Target, a SnoaL-like domain-containing protein from Burkholderiaceae: MSEPNDRTQANADIARIRELIEAWRQAVLAKDVDALLKHYAPDVVVFDVVPPASVAGLAHYRENWQRWFDSMKGPLTFEMREVEVAASGDLAYAHSVNHVAVGEQEDIVRATVCFRKIDGDWRVVHEHASVPLMMDMDPDETS

Starting minibinder: GEEQRRKVAEIRVLLSALLKAPFKKSLAINYFLDFTKETLKAVDADPSSVSDQELDDVLAYLRTIYSAYQPANAEYDANN

The two are predicted to dock like this:
């Protein structure tokens, strides 16, 4: 019986990464920082929506998540749209357009997440989050 | 030093302007304004605890938000 080809393995890896992303989303909704960081590499590099320009390691990123959860006033909704995943060998990436709301406040947060397979498990090694700059200055369509 | 004091003064001006601005602030904007308040508290407690780069990053973000909120107004007389 021959080994699966690279395309078959990539499809299996994509399915696994989609499971991890959904588990991550559920952990965010539960405001469970330990669960949401479970599949992160300890030396992860994050480009977050606030300074500093780069966050290295889980300790600082954990603090950022906990601070945000502690600041929340109202119910949290978190929907991931346009989720795309690609995997090849031991590297993968995903990106999405996330619709996030807390009470009456809402954002669209674009995310790119990079994974590496480490000891048979997919781990987040890099994450980049950004928000479009939208301050009541929506692009004006033709009037 | 003098440079840090100038950065902090501009940060306070921009923060005050954005807090008073009447636009509806998104989650990210509100989170960033709170982050800025914490940065200022850290500077007040111990100026050496906040690097020049950290202040530059905060200032750059505030300037970007302020410019987007206060676009070059159509102060040109469009009544020509």
């Amino acid at each position: 019986m021959s080994e699966p080809n690279d395309r078959t393995q990539a499809n299996a890896d994509i399915a696994r990464i989609r499971e991890l992303i959904e588990a991550w989303r559920q952990a965010v909704l539960a405001k469970d920082v330990d669960a949401l960081l479970k599949h992160y590499a300890p030396d992860v590099v994050v480009f977050d929506v606030v300074p500093p320009a780069s966050v290295a390691g889980l300790a600082h990123y954990r603090e950022n998540w906990q601070r945000w959860f502690d600041s929340m006033k109202g119910p949290l909704t978190f929907e991931m749209r346009e989720v795309e995943v690609a995997a090849s060998g031991d590297l993968a990436y995903a990106h999405s357009v996330n619709h996030v709301a807390v009470g009456e406040q809402e954002d669209i947060v674009r995310a790119t997440v990079c994974f590496r397979k480490i000891d048979g498990d997919w781990r987040v090694v890099h994450e980049h989050a950004s928000v479009p700059l939208m301050m009541d200055m929506d692009p004006d369509e033709t009037s | 030093g003098e440079e840090q004091r100038r950065k902090v003064a501009e940060i306070r001006v921009l923060l005050s302007a954005l807090l008073k601005a009447p636009f509806k602030k998104s989650l990210a904007i509100n989170y960033f304004l709170d982050f800025t308040k914490e940065t200022l508290k850290a500077v007040d407690a111990d100026p050496s605890s906040v690097s020049d780069q950290e202040l530059d990053d905060v200032l750059a973000y505030l300037r970007t938000i302020y410019s987007a909120y206060q676009p070059a107004n159509a102060e040109y007389d469009a009544n020509n």

All structures and binding effects described here were computed, not measured.

## Mutant 1: L27R+T64I

After L27R+T64I, the binder was predicted to hold the target more loosely than the starting sequence did. The substitutions put a charge in helix 2 and removed a hydroxyl from helix 3. Neither sequence could be placed reliably on the target, so contacts offered no explanation. The start remained the parent sequence.

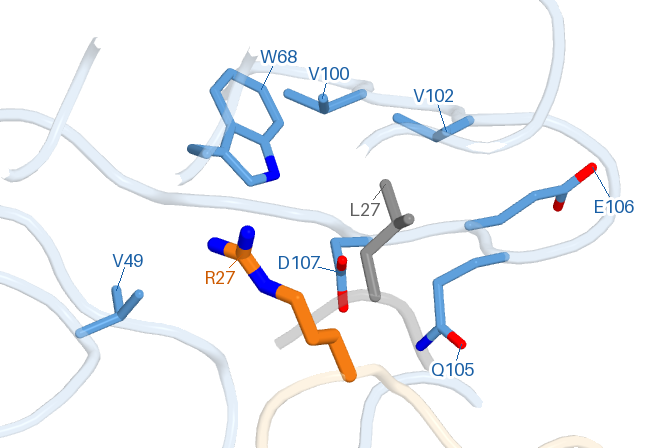
L27R near target Val100, Val102, Gln105, Glu106 and Asp107, with the old side chain gray, the new one orange and target residues blue. Dashes in these pictures mark polar contacts in a single prediction; the description keeps to bonds found in a majority of the models.

## Mutant 2: N73K

Modeling suggested that, upon N73K, the binder gained a great deal of affinity. It now adopted a well-defined pose, with Lys73 in helix 3 just grazing target Met137. Lysine's longer reach may have helped, although so light a contact hardly explained the size of the gain. This mutant became the parent sequence.

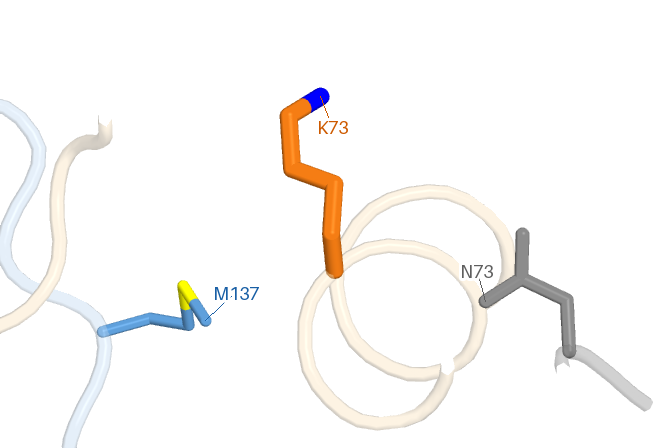
N73K beside target Met137, with the old binder laid onto the new pose.

## Mutant 3: K25D

Relative to the parent sequence, K25D weakened the predicted interaction. Lys25, in the binder loop before helix 2, had brushed target Glu141, whereas Asp25 formed a backbone hydrogen bond with target Glu106. Binder Leu19, Pro22 and Lys24 lost their backbone hydrogen bonds to target Ser143, Asp138 and Asp136, respectively. The new negative charge may have repelled the target's acidic C-terminal tail. The substitution was dropped.

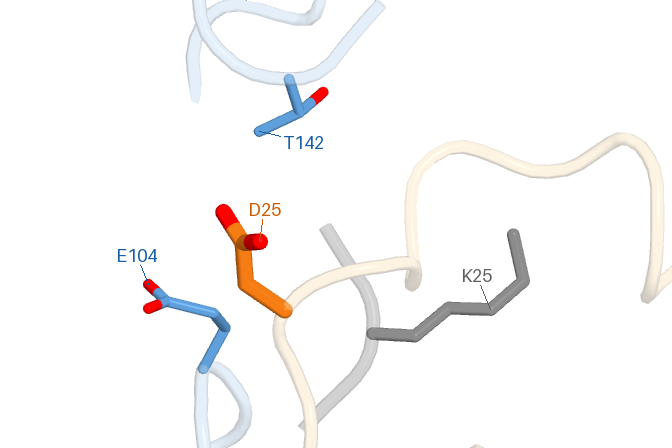
K25D with target Glu104 and Thr142, the old binder overlaid on the new pose.

## Mutant 4: K20R+Y31R

With K20R+Y31R in place, computed binding was about the same as for the parent sequence, which was kept. Position 20 in helix 1 gave up a faint contact with target Thr142, and binder Asp57 stopped packing against target Pro51. In helix 2, Arg31 lay against target Val50 and Trp68 as tyrosine had, perhaps because its long stem and flat tip could stand in for the ring.

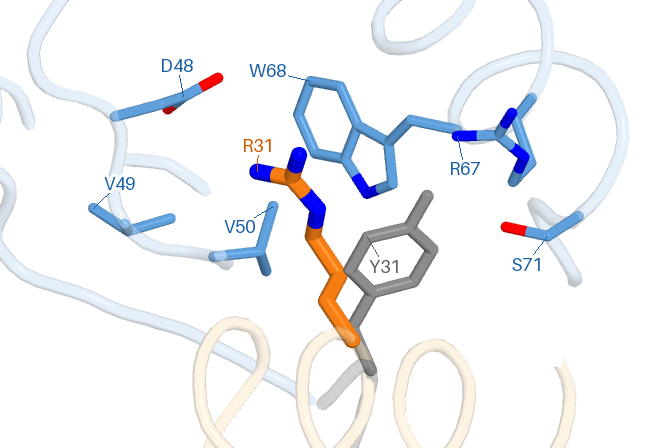
Y31R among target Val50, Arg67, Trp68 and Ser71.

## Mutant 5: K73V

For K73V, the predicted verdict was a large loss. Lys73 in helix 3 had only skimmed target Met137, yet with valine the binder had no reliable pose. Valine and the original asparagine are both short and uncharged, so length or positive charge may have mattered here. Lys73 stayed.

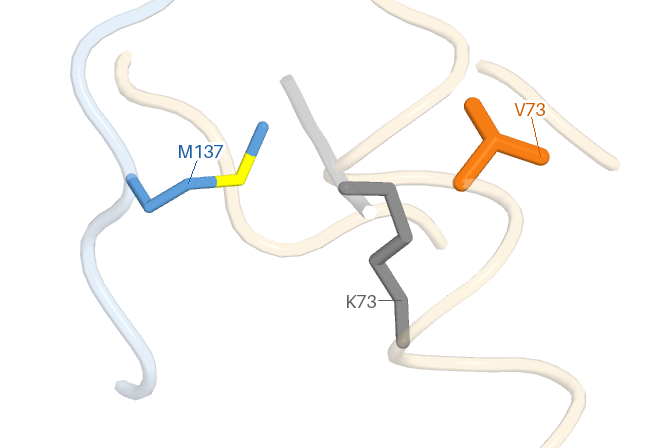
K73V beside target Met137, with the mutant laid onto the earlier design's pose.

## Mutant 6: F35L

After F35L, the binder was expected to grip the target more tightly than the parent sequence did. Phe35 in helix 2 had rested on target Pro51, while Leu35 met target Val50 and Arg67. One turn away, binder Tyr31 gained a hydrogen bond to the backbone of target Trp68. The smaller hydrophobic side chain plausibly let the helix sit more snugly. F35L was carried forward.

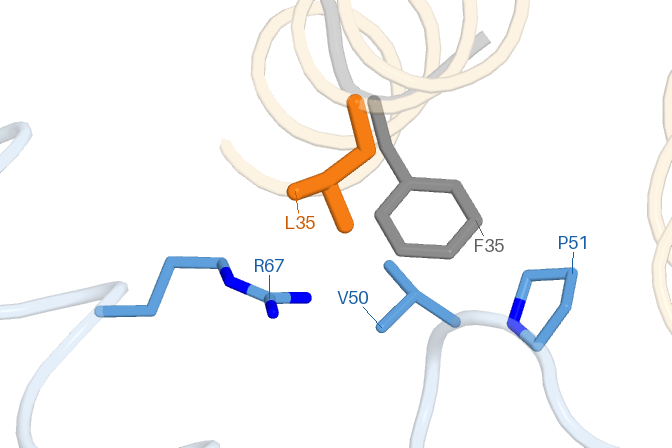
F35L with target Val50, Pro51 and Arg67.

## Mutant 7: A28N+Y31V

Modeling indicated that A28N+Y31V, both in helix 2, cost the binder much of its affinity. Asn28 kept alanine's contacts and added packing and a hydrogen bond with target Asp107, and binder Tyr61 gained a hydrogen bond to the backbone of target Val49. Val31, however, scarcely reached target Val50 and Trp68 and lacked tyrosine's hydrogen bond. The shortened side chain was a plausible cause, but neither substitution was tested alone. Both were discarded.

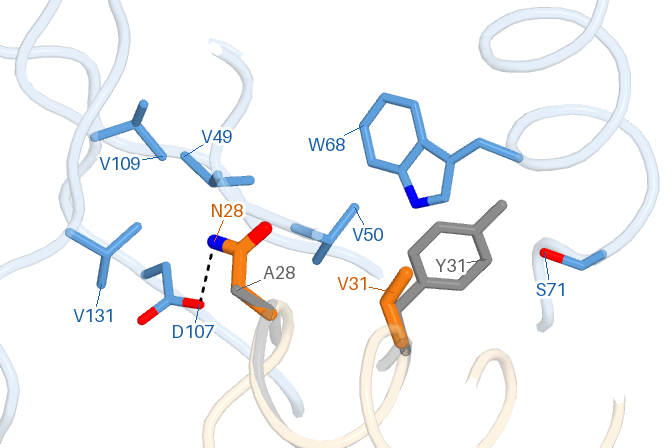
A28N+Y31V with target Val49, Val50, Trp68, Asp107 and Val131.

## Mutant 8: I11M+A17K

Compared with the parent sequence, I11M+A17K made the modeled interaction neither stronger nor weaker. Both positions lay in helix 1 and had no lasting target contact before or after, which probably explained their tolerance. Binder Leu27 picked up a contact with target Ala101 without evident benefit. The pair was not kept.

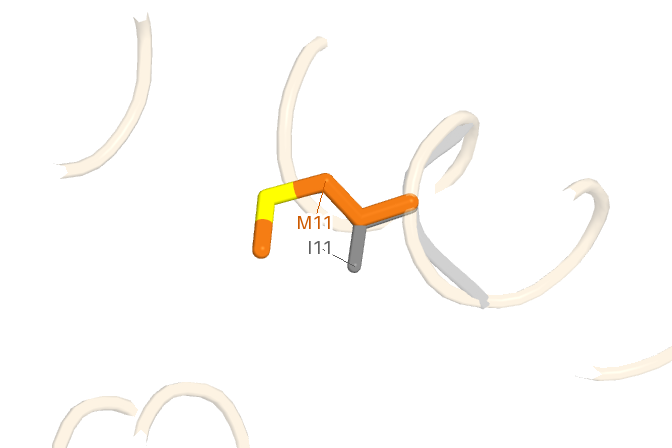
I11M, with no target residue close enough to draw.

## Mutant 9: F32A+D57V

With F32A+D57V, predicted binding was far weaker than for the parent sequence, and the pose became uncertain. Phe32 in helix 2 had covered target Pro51. Asp57 in helix 3 had leaned on target Pro52 and hydrogen-bonded to the backbone of target Ala53. Removing both the ring and the carboxylate probably loosened the hold on this target loop, though their shares could not be separated. Both original residues stayed.

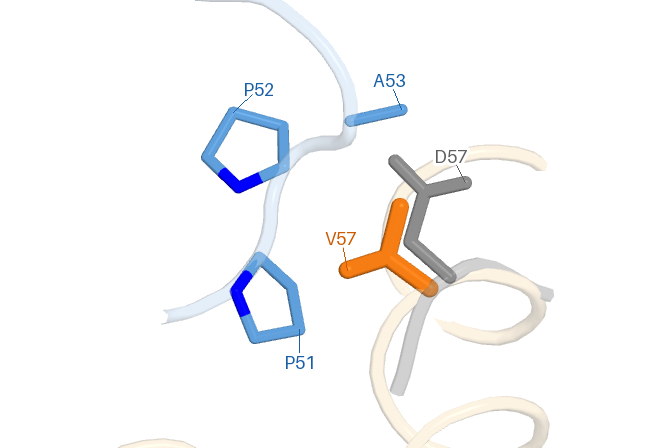
D57V near target Pro51, Pro52 and Ala53, with the mutant laid onto the earlier design's pose.

## Mutant 10: K24E+L27K

K24E+L27K was evaluated next, and the computed result was a large loss, with no dependable pose. In the parent sequence, loop residue Lys24 had paired its backbone with target Asp136. Leu27 in helix 2 had nestled against target Val100, Val102 and Gln105 through Asp107, its backbone bonding to Glu106 and Asp107. A charge against the valines, a glutamate beside the acidic tail, or both could have been responsible. The pair was dropped.

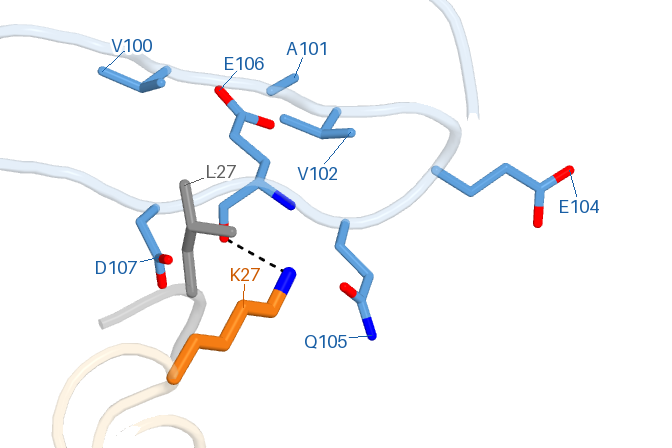
L27K with target Val100, Ala101, Val102 and Glu104 through Asp107.

## Mutant 11: E54Y+Y61M

After E54Y+Y61M, both in helix 3, the modeled binder held on more tightly than the parent sequence. Glu54 had made no persistent contact, but Tyr54 lay against target Pro51 and Pro52, and Met61 kept the Pro51 contact of the tyrosine it replaced. Binder Asp57 added packing with target Pro51 and Ala53, as did binder Leu27 with target Ala101. Aromatic rings stack well on prolines, which offered one explanation, but the gain could be credited only to the pair. Both entered the parent sequence.

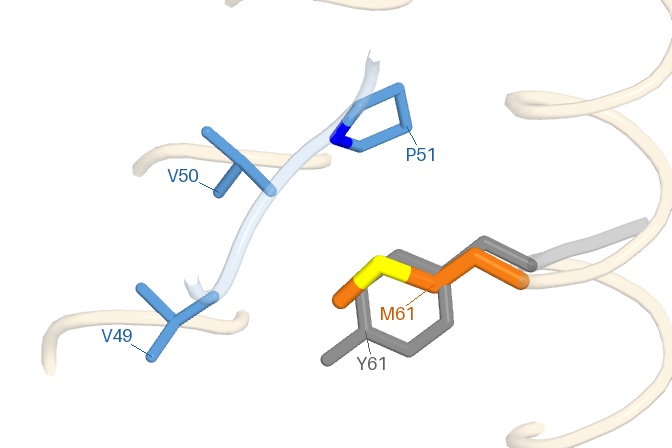
Y61M with target Val49, Val50 and Pro51.

## Mutant 12: L19Q

Modeling suggested that, upon L19Q, the binder retained its affinity. Leu19 in helix 1 had only grazed target Thr142, so there was apparently little to lose when glutamine found no regular partner. The contact between binder Lys73 and target Met137 also disappeared without clear cost. The parent sequence was unchanged.

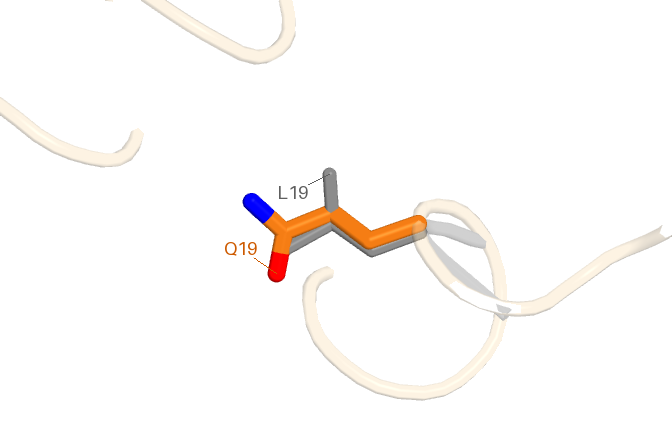
L19Q, with no target residue near enough to show.

## Mutant 13: P22I

Relative to the parent sequence, P22I made the computed interaction weaker. Pro22 in the binder loop had sat against target Met137 and Pro139 and shared a backbone hydrogen bond with Asp138. Ile22 merely brushed target Asp140. Binder Phe23, Lys24 and Lys73 also lost contacts with the tail, while binder Lys25 gained a backbone bond to target Glu106, echoing K25D. Proline's rigidity probably shaped the loop to receive the tail, and Pro22 was kept.

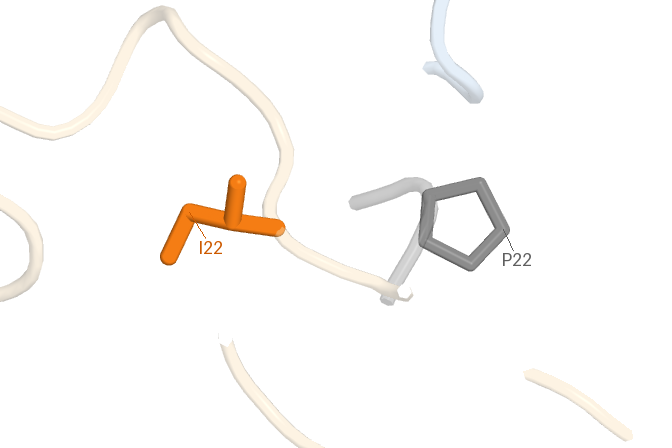
P22I, with the old binder laid onto the new pose and no target residue close enough to draw.

## Mutant 14: T64I

With T64I in place, predicted binding roughly matched that of the parent sequence, which was retained. Threonine and isoleucine at this helix 3 position both made only glancing contact with target Leu133. This hinted that L27R had caused the loss in the first mutant, although the surrounding sequence had since changed.

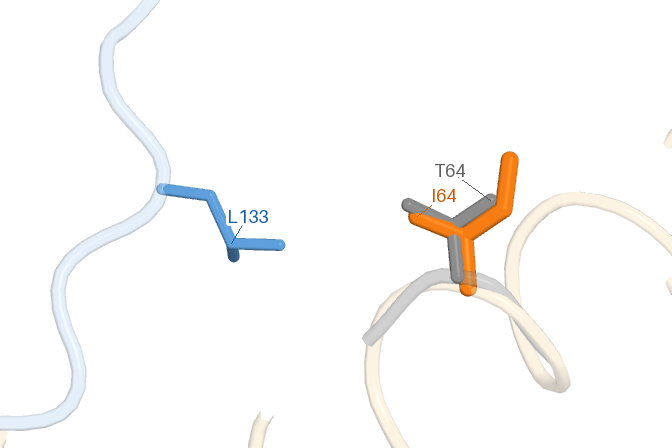
T64I beside target Leu133.

## Mutant 15: S26G+N30K

For S26G+N30K, the modeled verdict was neutral. Ser26 in the binder loop had hydrogen-bonded to target Asp107, whereas glycine only skimmed target Gln105 through Asp107. In helix 2, Lys30 rested on target Gln105 as asparagine had, Ala28 gained contact with target Val49, and Leu27 lost contact with target Ala101. The serine's bond seemed either dispensable or offset by the other changes. Neither substitution was adopted.

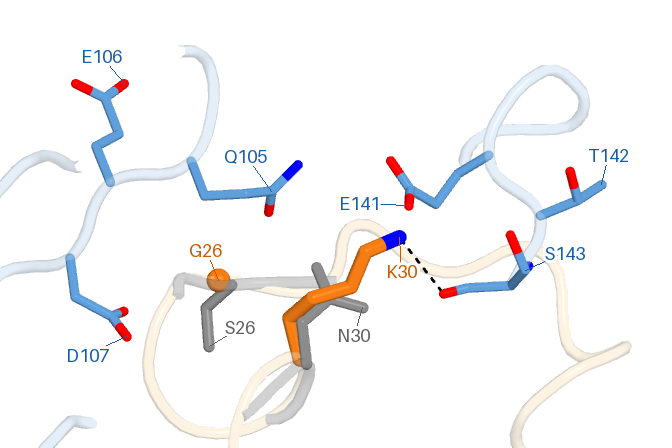
S26G+N30K with target Gln105 through Asp107 and Glu141 through Ser143.

## Mutant 16: Y31Q

After Y31Q, the binder's predicted hold was looser than that of the parent sequence. Tyr31 in helix 2 had packed against target Val50, Trp68 and Ser71 and hydrogen-bonded to the Trp68 backbone. Glutamine kept only the Val50 and Trp68 packing, and binder Leu27 lost target Ala101. The missing bond and Ser71 contact may have explained the loss, since arginine had been tolerated, alongside K20R, when the tyrosine made neither. Tyr31 stayed.

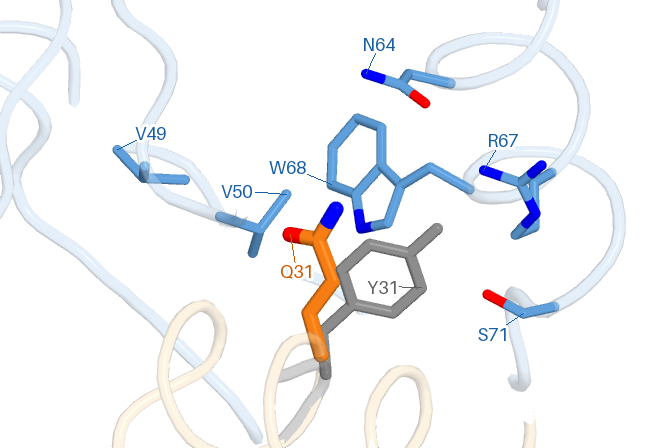
Y31Q among target Val50, Asn64, Arg67, Trp68 and Ser71.

## Mutant 17: A72R

Modeling indicated that A72R left the binder's affinity about where it was. Ala72 in helix 3 had touched target Met135. Arginine kept that contact, hydrogen-bonded to the Met135 backbone and reached target Met137, which binder Lys73 no longer met. The new contacts may have been balanced by that exchange and by the cost of ordering a flexible side chain. The substitution was not kept.

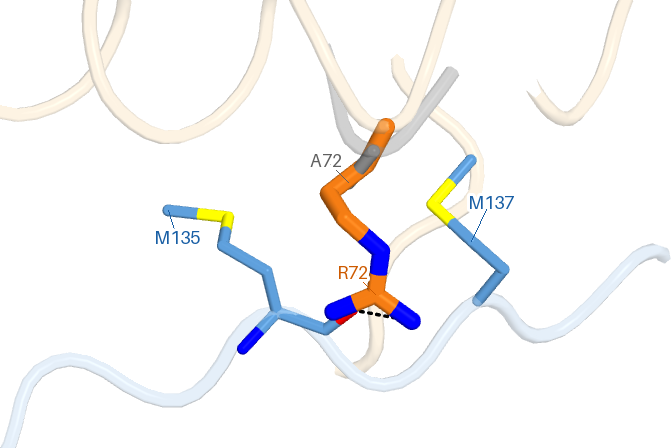
A72R with target Met135 and Met137.

## Mutant 18: Y31M

Compared with the parent sequence, Y31M weakened the modeled interaction. Like glutamine at this helix 2 position, methionine met target Val50 and Trp68 but lacked the Ser71 contact and the hydrogen bond, and binder Leu27 again lost target Ala101. Hydrophobicity alone seemed unable to replace a ring tipped with a hydroxyl. Tyr31 was retained.

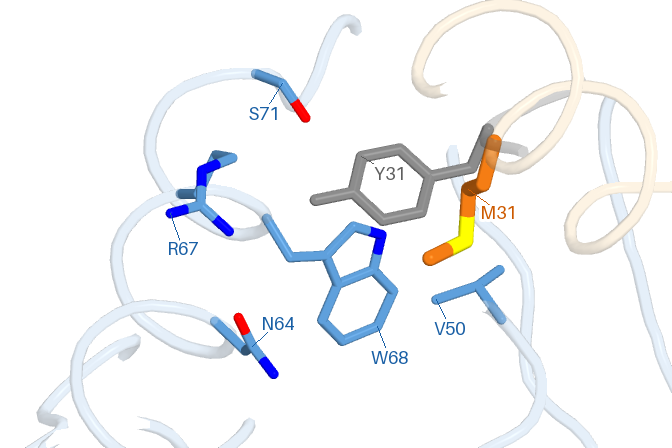
Y31M with target Val50, Asn64, Arg67, Trp68 and Ser71.

## Mutant 19: L19R

With L19R, expected binding was about the same as for the parent sequence, which stood. Arginine, like leucine, only just reached target Thr142. Together with L19Q, this suggested that this helix 1 position was too peripheral for its chemistry to matter much.

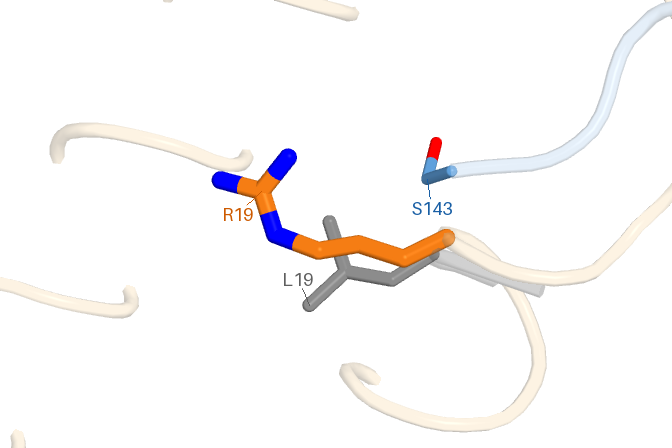
L19R near target Ser143.

## The best design and what the target favored

The best design carried F35L+E54Y+Y61M+N73K. It was predicted to bind far better than the start, and its interface was modeled with confidence.

Final sequence: GEEQRRKVAEIRVLLSALLKAPFKKSLAINYFLDLTKETLKAVDADPSSVSDQYLDDVLAMLRTIYSAYQPAKAEYDANN

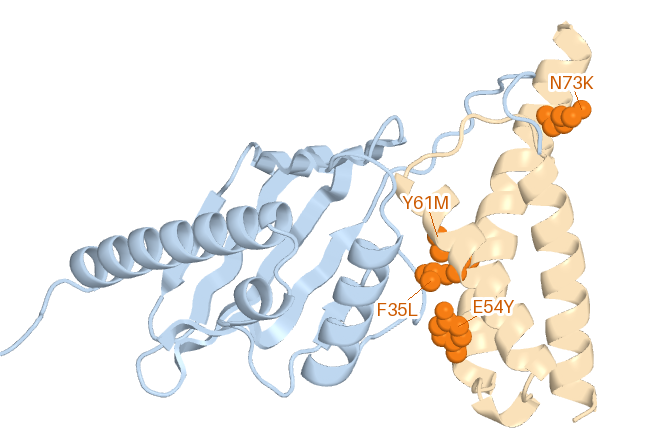
The whole final complex, with the target pale blue, the binder pale orange and side chains that differ from the start as orange spheres.

The predictions favored a largely hydrophobic cover for the target loop from Val50 to Ala53. Binder Phe32, Leu35, Tyr54, Val58 and Met61 supplied it, and Asp57 added a hydrogen bond to the target backbone. Leucine was preferred to phenylalanine at 35, while Tyr54 and Met61 were supported only as a pair. Nearby, binder position 31 favored tyrosine over glutamine or methionine, apparently for its packing and hydrogen bond at target Trp68 and Ser71. Nonpolar Leu27 and small Ala28 seated the binder on the target strands around Val100 to Asp107.

Along the target's acidic, methionine-rich tail, the predictions favored a binder loop with rigid Pro22, aromatic Phe23 and intact backbone pairing, backed by Ala68, Tyr69, Ala72 and Tyr76 in helix 3. Lysine at binder position 73 was strongly preferred to asparagine or valine, for reasons its contacts did not settle.

The predictions argued against acidic residues in the binder loop, a positive charge at 27, and the pairs A28N+Y31V and F32A+D57V, although among these only K25D was tested alone. Substitutions at binder positions 11, 17, 19, 20 and 64, away from the interface or at its rim, made little computed difference.